User: How can an antibody grip a small toxin surface where exposed aromatic rings lie among charged side chains and open backbone? The target is beta-mammal toxin Css2 from Centruroides suffusus.

Target: KEGYLVSKSTGCKYECLKLGDNDYCLRECKQQYGKSSGGYCYAFACWCTHLYEQAVVWPLPNKTCN

Starting Fv: VH: QVQLQESGPGLVKPSQTLSLTCSFSGFSSSSIKFGIGWIRQPSGKGLEWLAHIAADDDKKYNPSLKSRLTISKDTSKNQVSLKITSVTAADTAVYFCAHMDQIRGYFDYWGQGTLVTVSS VL: DIQMTQSTSSLSASVGDRVTITCRASQSISNILNWYQQKPGKAVKLLIYYASNLYSGVPSRFSGSGSGTDYTLTISSLQQEDFATYFCQQSYSLPLTFGQGTKLEIK

Predicted starting complex, target first:
Amino acid sequence: KEGYLVSKSTGCKYECLKLGDNDYCLRECKQQYGKSSGGYCYAFACWCTHLYEQAVVWPLPNKTCN
Amino acid sequence: QVQLQESGPGLVKPSQTLSLTCSFSGFSSSSIKFGIGWIRQPSGKGLEWLAHIAADDDKKYNPSLKSRLTISKDTSKNQVSLKITSVTAADTAVYFCAHMDQIRGYFDYWGQGTLVTVSS
Amino acid sequence: DIQMTQSTSSLSASVGDRVTITCRASQSISNILNWYQQKPGKAVKLLIYYASNLYSGVPSRFSGSGSGTDYTLTISSLQQEDFATYFCQQSYSLPLTFGQGTKLEIK
């Protein structure tokens, strides 16, 4: 599973300015979804890869970005 | 086949709002690969990036103009719009829309450009 | 903001010549640099991405090189259709920025 990294508290994506390979996005994806996950910057937001099927990604079902 | 075409007013008076439209075909505004940027070029000068809009409506603006710019898309018409408020002679330029690769950040397909002149 | 500088604004050459156009970034951009060709009245064309990768459909006489802050576009044997203005552009960080352009004129 893949998707945009989401803040559960705000409902917003994690912004990134350096497209593609991005250490910030990789670190944040691993922190939220575990060490086996990957991450990079896609369309100026952090995109996480290799997620477990039940992982919650943007957008949140009951919360819009504040 | 990817194609983009700009349309605009040609002539705008100072202090008015400049409205531009980019009509595109050959890709969907709902695709995760969607991304349209606006770039302008004053006569005999270099290119200036203005704004970008992504498939999920995420918007990025050049901070030097951000208070005057609004980018939006109409998914039903395959169109992206740019508005520039409070125009001056410095906004006279050829305006381009272009598709941007969402991982590498290059502009692989461009329109031919539309000239906008700001004059009394 | 990352400034992109093309120190040569105009360059004259003959068909068959090897032409080199340079571009400097105000800071390292990790080879995340693109080259474009602009002809009057025509859509801008992407030539090179990530400093050295030839975009699909671009003739092999075009090549790119460089690293850090200094980058070059080379046309190995200039053709009549290569008369144009060439721009570099960084995609390393927002805001995206372009060089001022180098106009290539045929002698």

Model: It has to cover the rings while satisfying their polar neighbours. Initially, heavy H52, K60 and M100 and light L94 surround target F44, while heavy Q102 and I103 lie against target Y42. Heavy D56 and K60 form salt bridges with target K13 and E15, respectively. Numbering is sequential along each chain. All structures and outcomes here are computed, not measured.

User: What does heavy Q102->D do?

Model: It is predicted to be deleterious. Glutamine rests against target Y42 and A43, with a backbone hydrogen bond to A43. Aspartate is shorter and charged, but it cannot be placed reliably, so the cause is unclear.

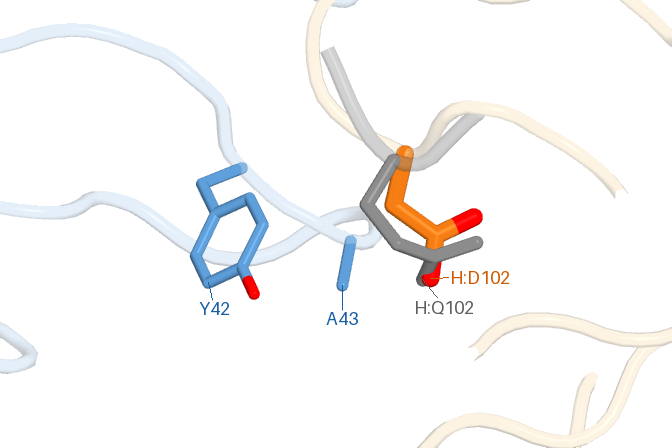
Heavy Q102->D beside target Y42 and A43, with the old side chain gray, the new one orange and target residues blue. Only one of the repeated predictions is pictured each time, with dashes for its possible hydrogen bonds; some don't hold up in repeat predictions, and the text doesn't count them.

User: And heavy I103->G?

Model: A large predicted loss. In CDR-H3, isoleucine covers target Y40 and Y42 and bonds to the G20 backbone. The new pose is uncertain, but removing the side chain probably sacrifices that aromatic packing.

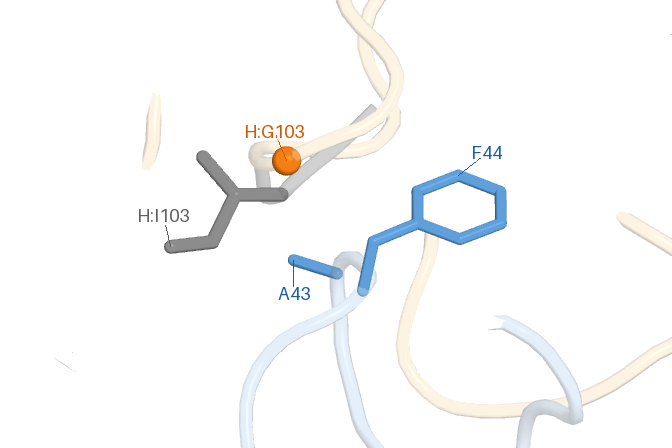
Heavy I103->G with target A43 and F44, the old binder overlaid on the new pose.

User: What about heavy H52->L + heavy Q102->W + light Y92->W?

Model: This is expected to hurt. The original residues meet target F44, Y42 with A43, and K18, respectively. The tryptophans may be too bulky, but no dependable structure emerges and no single mutation can be blamed.

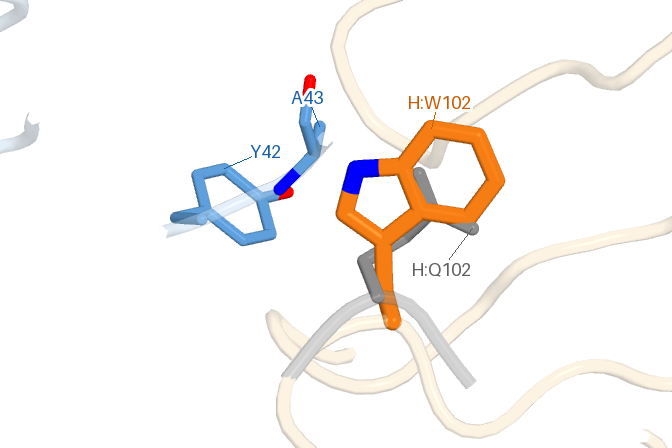
Heavy Q102->W near target Y42 and A43.

User: Heavy I32->S + K60->S + I103->G?

Model: The predicted effect is strongly negative. Heavy I32 bonds to target Y42 through backbone, which serine could preserve. The other mutations remove side chains that pair with target E15 and cover its rings, a plausible cost, though the geometry is unresolved.

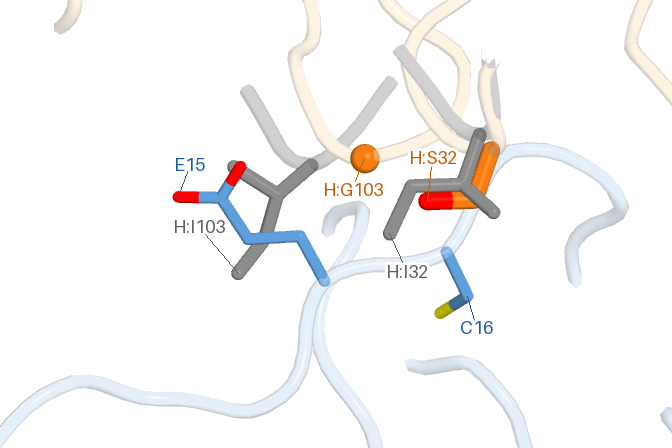
Heavy I103->G and I32->S with target E15 and C16, the old binder superposed on the new pose.

User: How does heavy K33->F + heavy D56->I + light Y92->E fare?

Model: It is predicted to be strongly deleterious. Heavy K33 only grazes target Y42, but heavy D56 engages K13 and W58, and light Y92 leans on K18. Isoleucine cannot keep the salt bridge, which may contribute; the new contacts are uncertain.

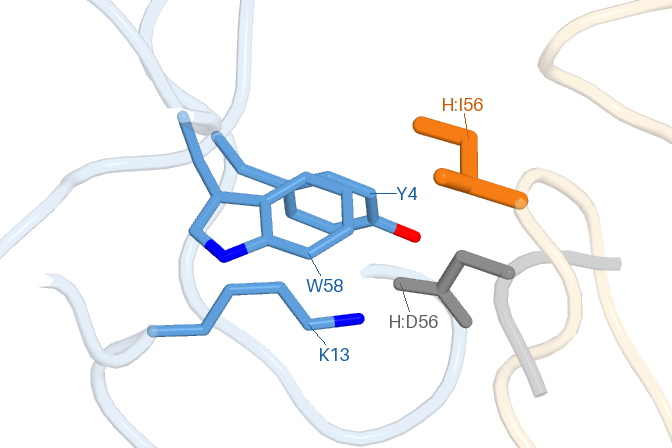
Heavy D56->I near target Y4, K13 and W58.

User: What happens with light L94->N?

Model: It is expected to hurt badly. This CDR-L3 leucine touches target L17 and F44. A polar amide may suit that greasy patch poorly, although there is no trustworthy pose to show it.

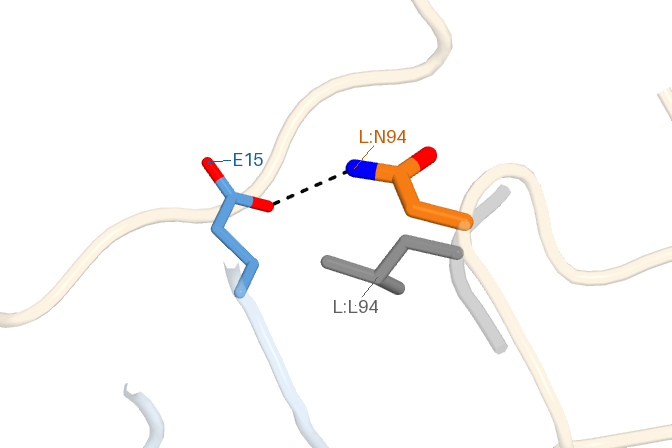
Light L94->N with target E15, the old binder overlaid on the new pose.

User: And next door, light S93->I?

Model: A predicted loss. Serine only brushes target L17 and isoleucine's placement is unsettled, so the contacts do not explain it.

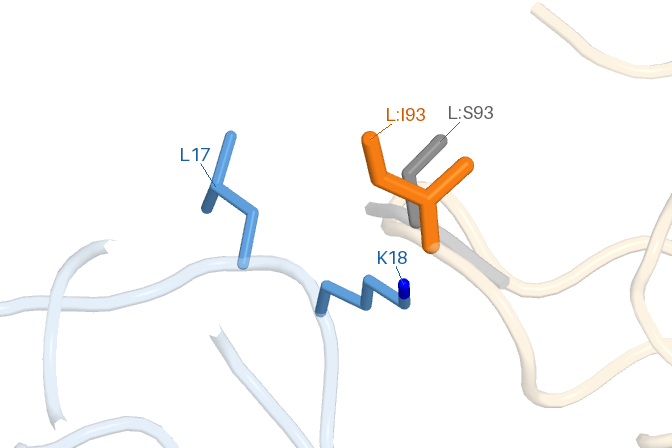
Light S93->I beside target L17 and K18.

User: Heavy Q102->L + heavy I103->N + light L94->W?

Model: The predicted effect is negative, so the start remains the best design so far. The replaced residues cover target Y40, Y42, A43, F44 and L17. Changing their shape and polarity may disturb that fit, but the resulting arrangement is unclear.

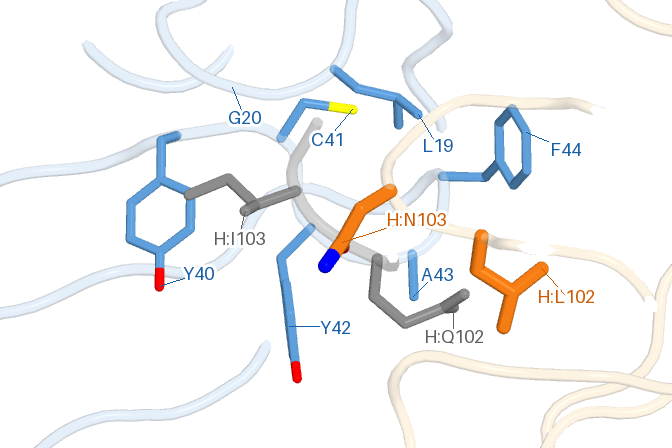
Heavy Q102->L and I103->N near target G20, Y40, Y42 and A43.

User: What about heavy I32->S + Q102->D + I103->Y?

Model: The modelled interface improves, and all three mutations carry forward. Heavy S32 and D102 keep their predecessors' contacts. Heavy Y103 retains the backbone bond to target G20 and the packing against Y40 and Y42, while adding contact with G20 and a hydrogen bond to D21. That suggests tyrosine drives the gain, especially as Q102->D alone is unfavorable, but this trial does not isolate it.

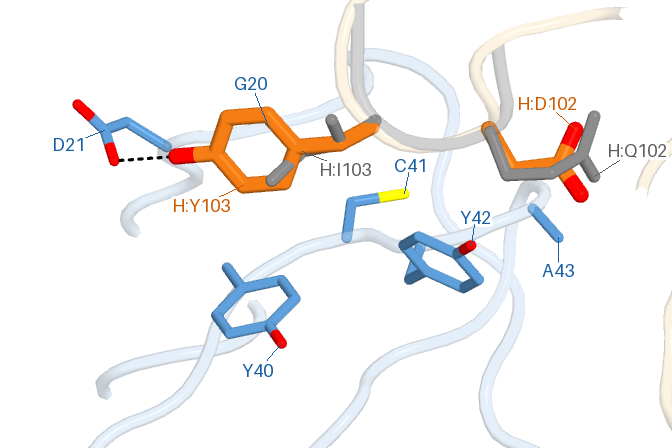
Heavy I103->Y and Q102->D among target G20, D21, Y40, Y42 and A43.

User: What does light L94->G do on that background?

Model: It brings a large predicted gain and is kept. Leucine's contact with target F44 disappears, as does that of light I32 with target K18, but glycine makes a backbone-to-backbone hydrogen bond with target L17. Its small size and flexibility may let the main chains approach.

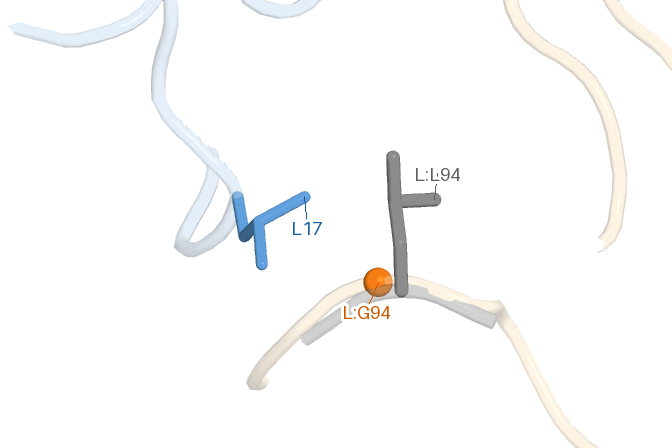
Light L94->G with target L17, the old binder superposed on the new pose.

User: And heavy K33->E + heavy D58->L + light G94->F?

Model: This is predicted to be beneficial and becomes the best design so far. Heavy position 33 still hardly reaches target Y42. Heavy 58 trades a salt bridge with target K13 for packing against E15 and F44. Light F94 gives up the backbone bond but covers target L17 and F44, and heavy K60 now also reaches L17. Fuller burial of this hydrophobic patch may outweigh the lost polar bonds, though the credit cannot be divided.

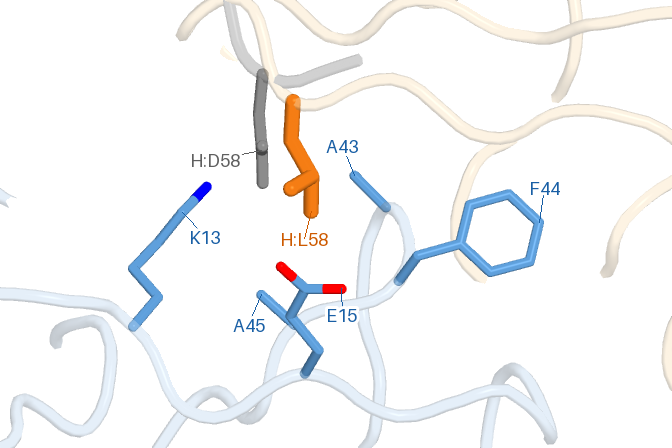
Heavy D58->L near target K13, E15 and F44.

User: What about heavy Y103->I?

Model: The modelled interface deteriorates sharply. Isoleucine keeps the backbone bond to target G20 and still meets Y40 and Y42, but loses the G20 packing and the D21 hydrogen bond. This isolates tyrosine's value, which probably comes from its longer reach and its hydroxyl.

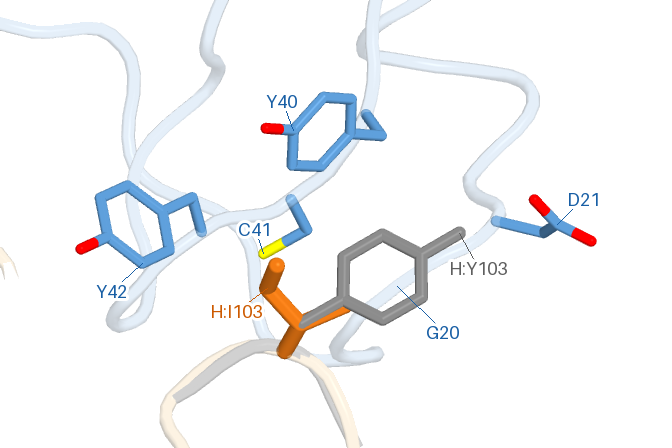
Heavy Y103->I among target G20, D21, Y40 and Y42.

User: Heavy M100->F + D102->Q + Y103->I?

Model: A large predicted loss, with no reliable pose. Heavy M100 touches target F44, and heavy D102 meets Y42 and A43. Losing tyrosine and its bond to target D21 could be enough, so the other mutations cannot be judged.

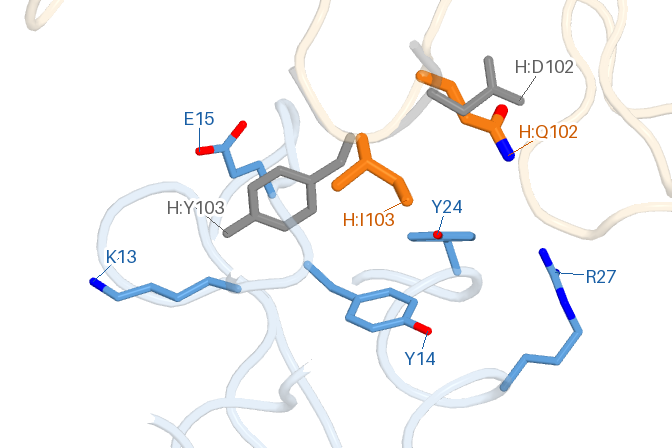
Heavy Y103->I and D102->Q with target Y14, E15 and Y24, the old binder overlaid on the new pose.

User: How about heavy S32->M + A54->F + M100->I?

Model: The predicted effect is strongly negative. Beforehand, serine bonds through backbone to target Y42, alanine skims A43 and methionine meets F44. Added bulk or branching might crowd that stretch, but the new positions are too uncertain to tell.

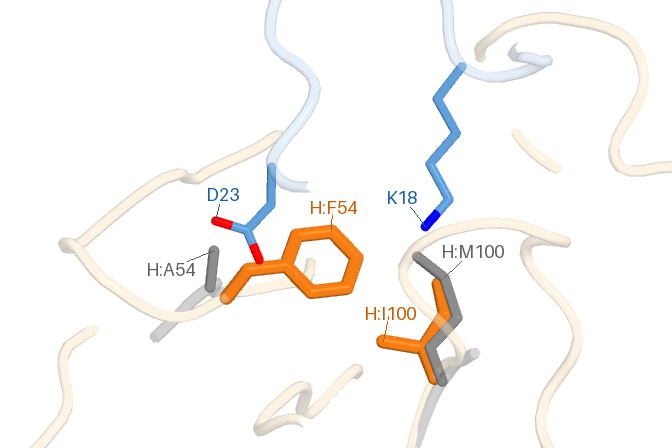
Heavy A54->F and M100->I with target K18 and D23, the old binder superposed on the new pose.

User: And heavy D102->L?

Model: It is expected to hurt greatly. Aspartate lies against target Y42 and A43 and bonds to the A43 backbone, whereas leucine has no dependable placement. Glutamine and aspartate each hold those contacts in some design, so the position may prefer a polar residue, with the choice depending on its neighbours.

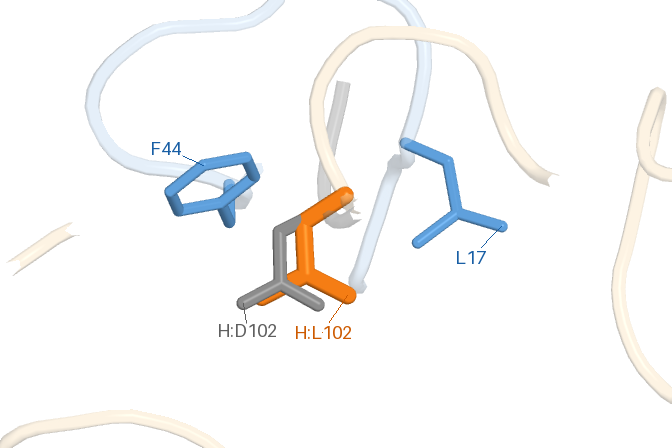
Heavy D102->L with target L17 and F44, the old binder overlaid on the new pose.

User: Which design is best overall, and what does this target want?

Model: The best carries heavy I32->S + K33->E + D58->L + Q102->D + I103->Y and light L94->F. Its interface is confidently modelled, with a large predicted gain over the start.

Final Fv: VH: QVQLQESGPGLVKPSQTLSLTCSFSGFSSSSSEFGIGWIRQPSGKGLEWLAHIAADDLKKYNPSLKSRLTISKDTSKNQVSLKITSVTAADTAVYFCAHMDDYRGYFDYWGQGTLVTVSS VL: DIQMTQSTSSLSASVGDRVTITCRASQSISNILNWYQQKPGKAVKLLIYYASNLYSGVPSRFSGSGSGTDYTLTISSLQQEDFATYFCQQSYSFPLTFGQGTKLEIK

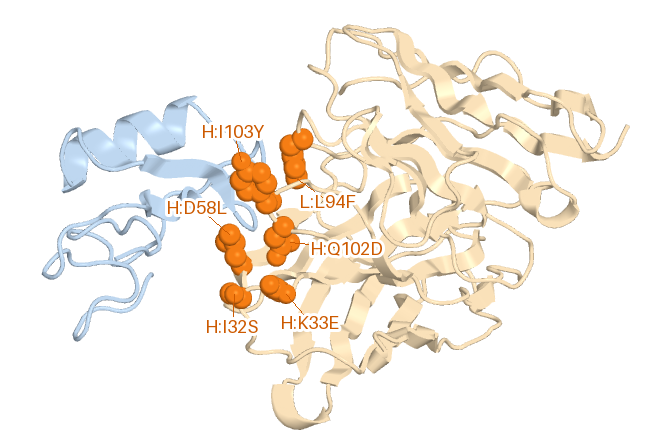
The final complex, with the target pale blue, the binder pale orange and side chains that differ from the start as orange spheres.

The predictions favor tyrosine at heavy 103, covering target Y40 and Y42 while reaching D21, with aspartate beside it at heavy 102. Backbone bonds from heavy 32, 102 and 103 anchor this region.

They also favor enclosing target F44 with heavy H52, L58, K60 and M100 and light F94, although glycine at light 94 offers a backbone alternative. Around that core, the best design keeps heavy D56 and K60 paired with target K13 and E15, and light Y92 against target K18.

They disfavor glycine or isoleucine at heavy 103, leucine at heavy 102, asparagine at light 94 and isoleucine at light 93. Heavy D102 is unfavorable when introduced alone, so it is best judged together with its neighbours.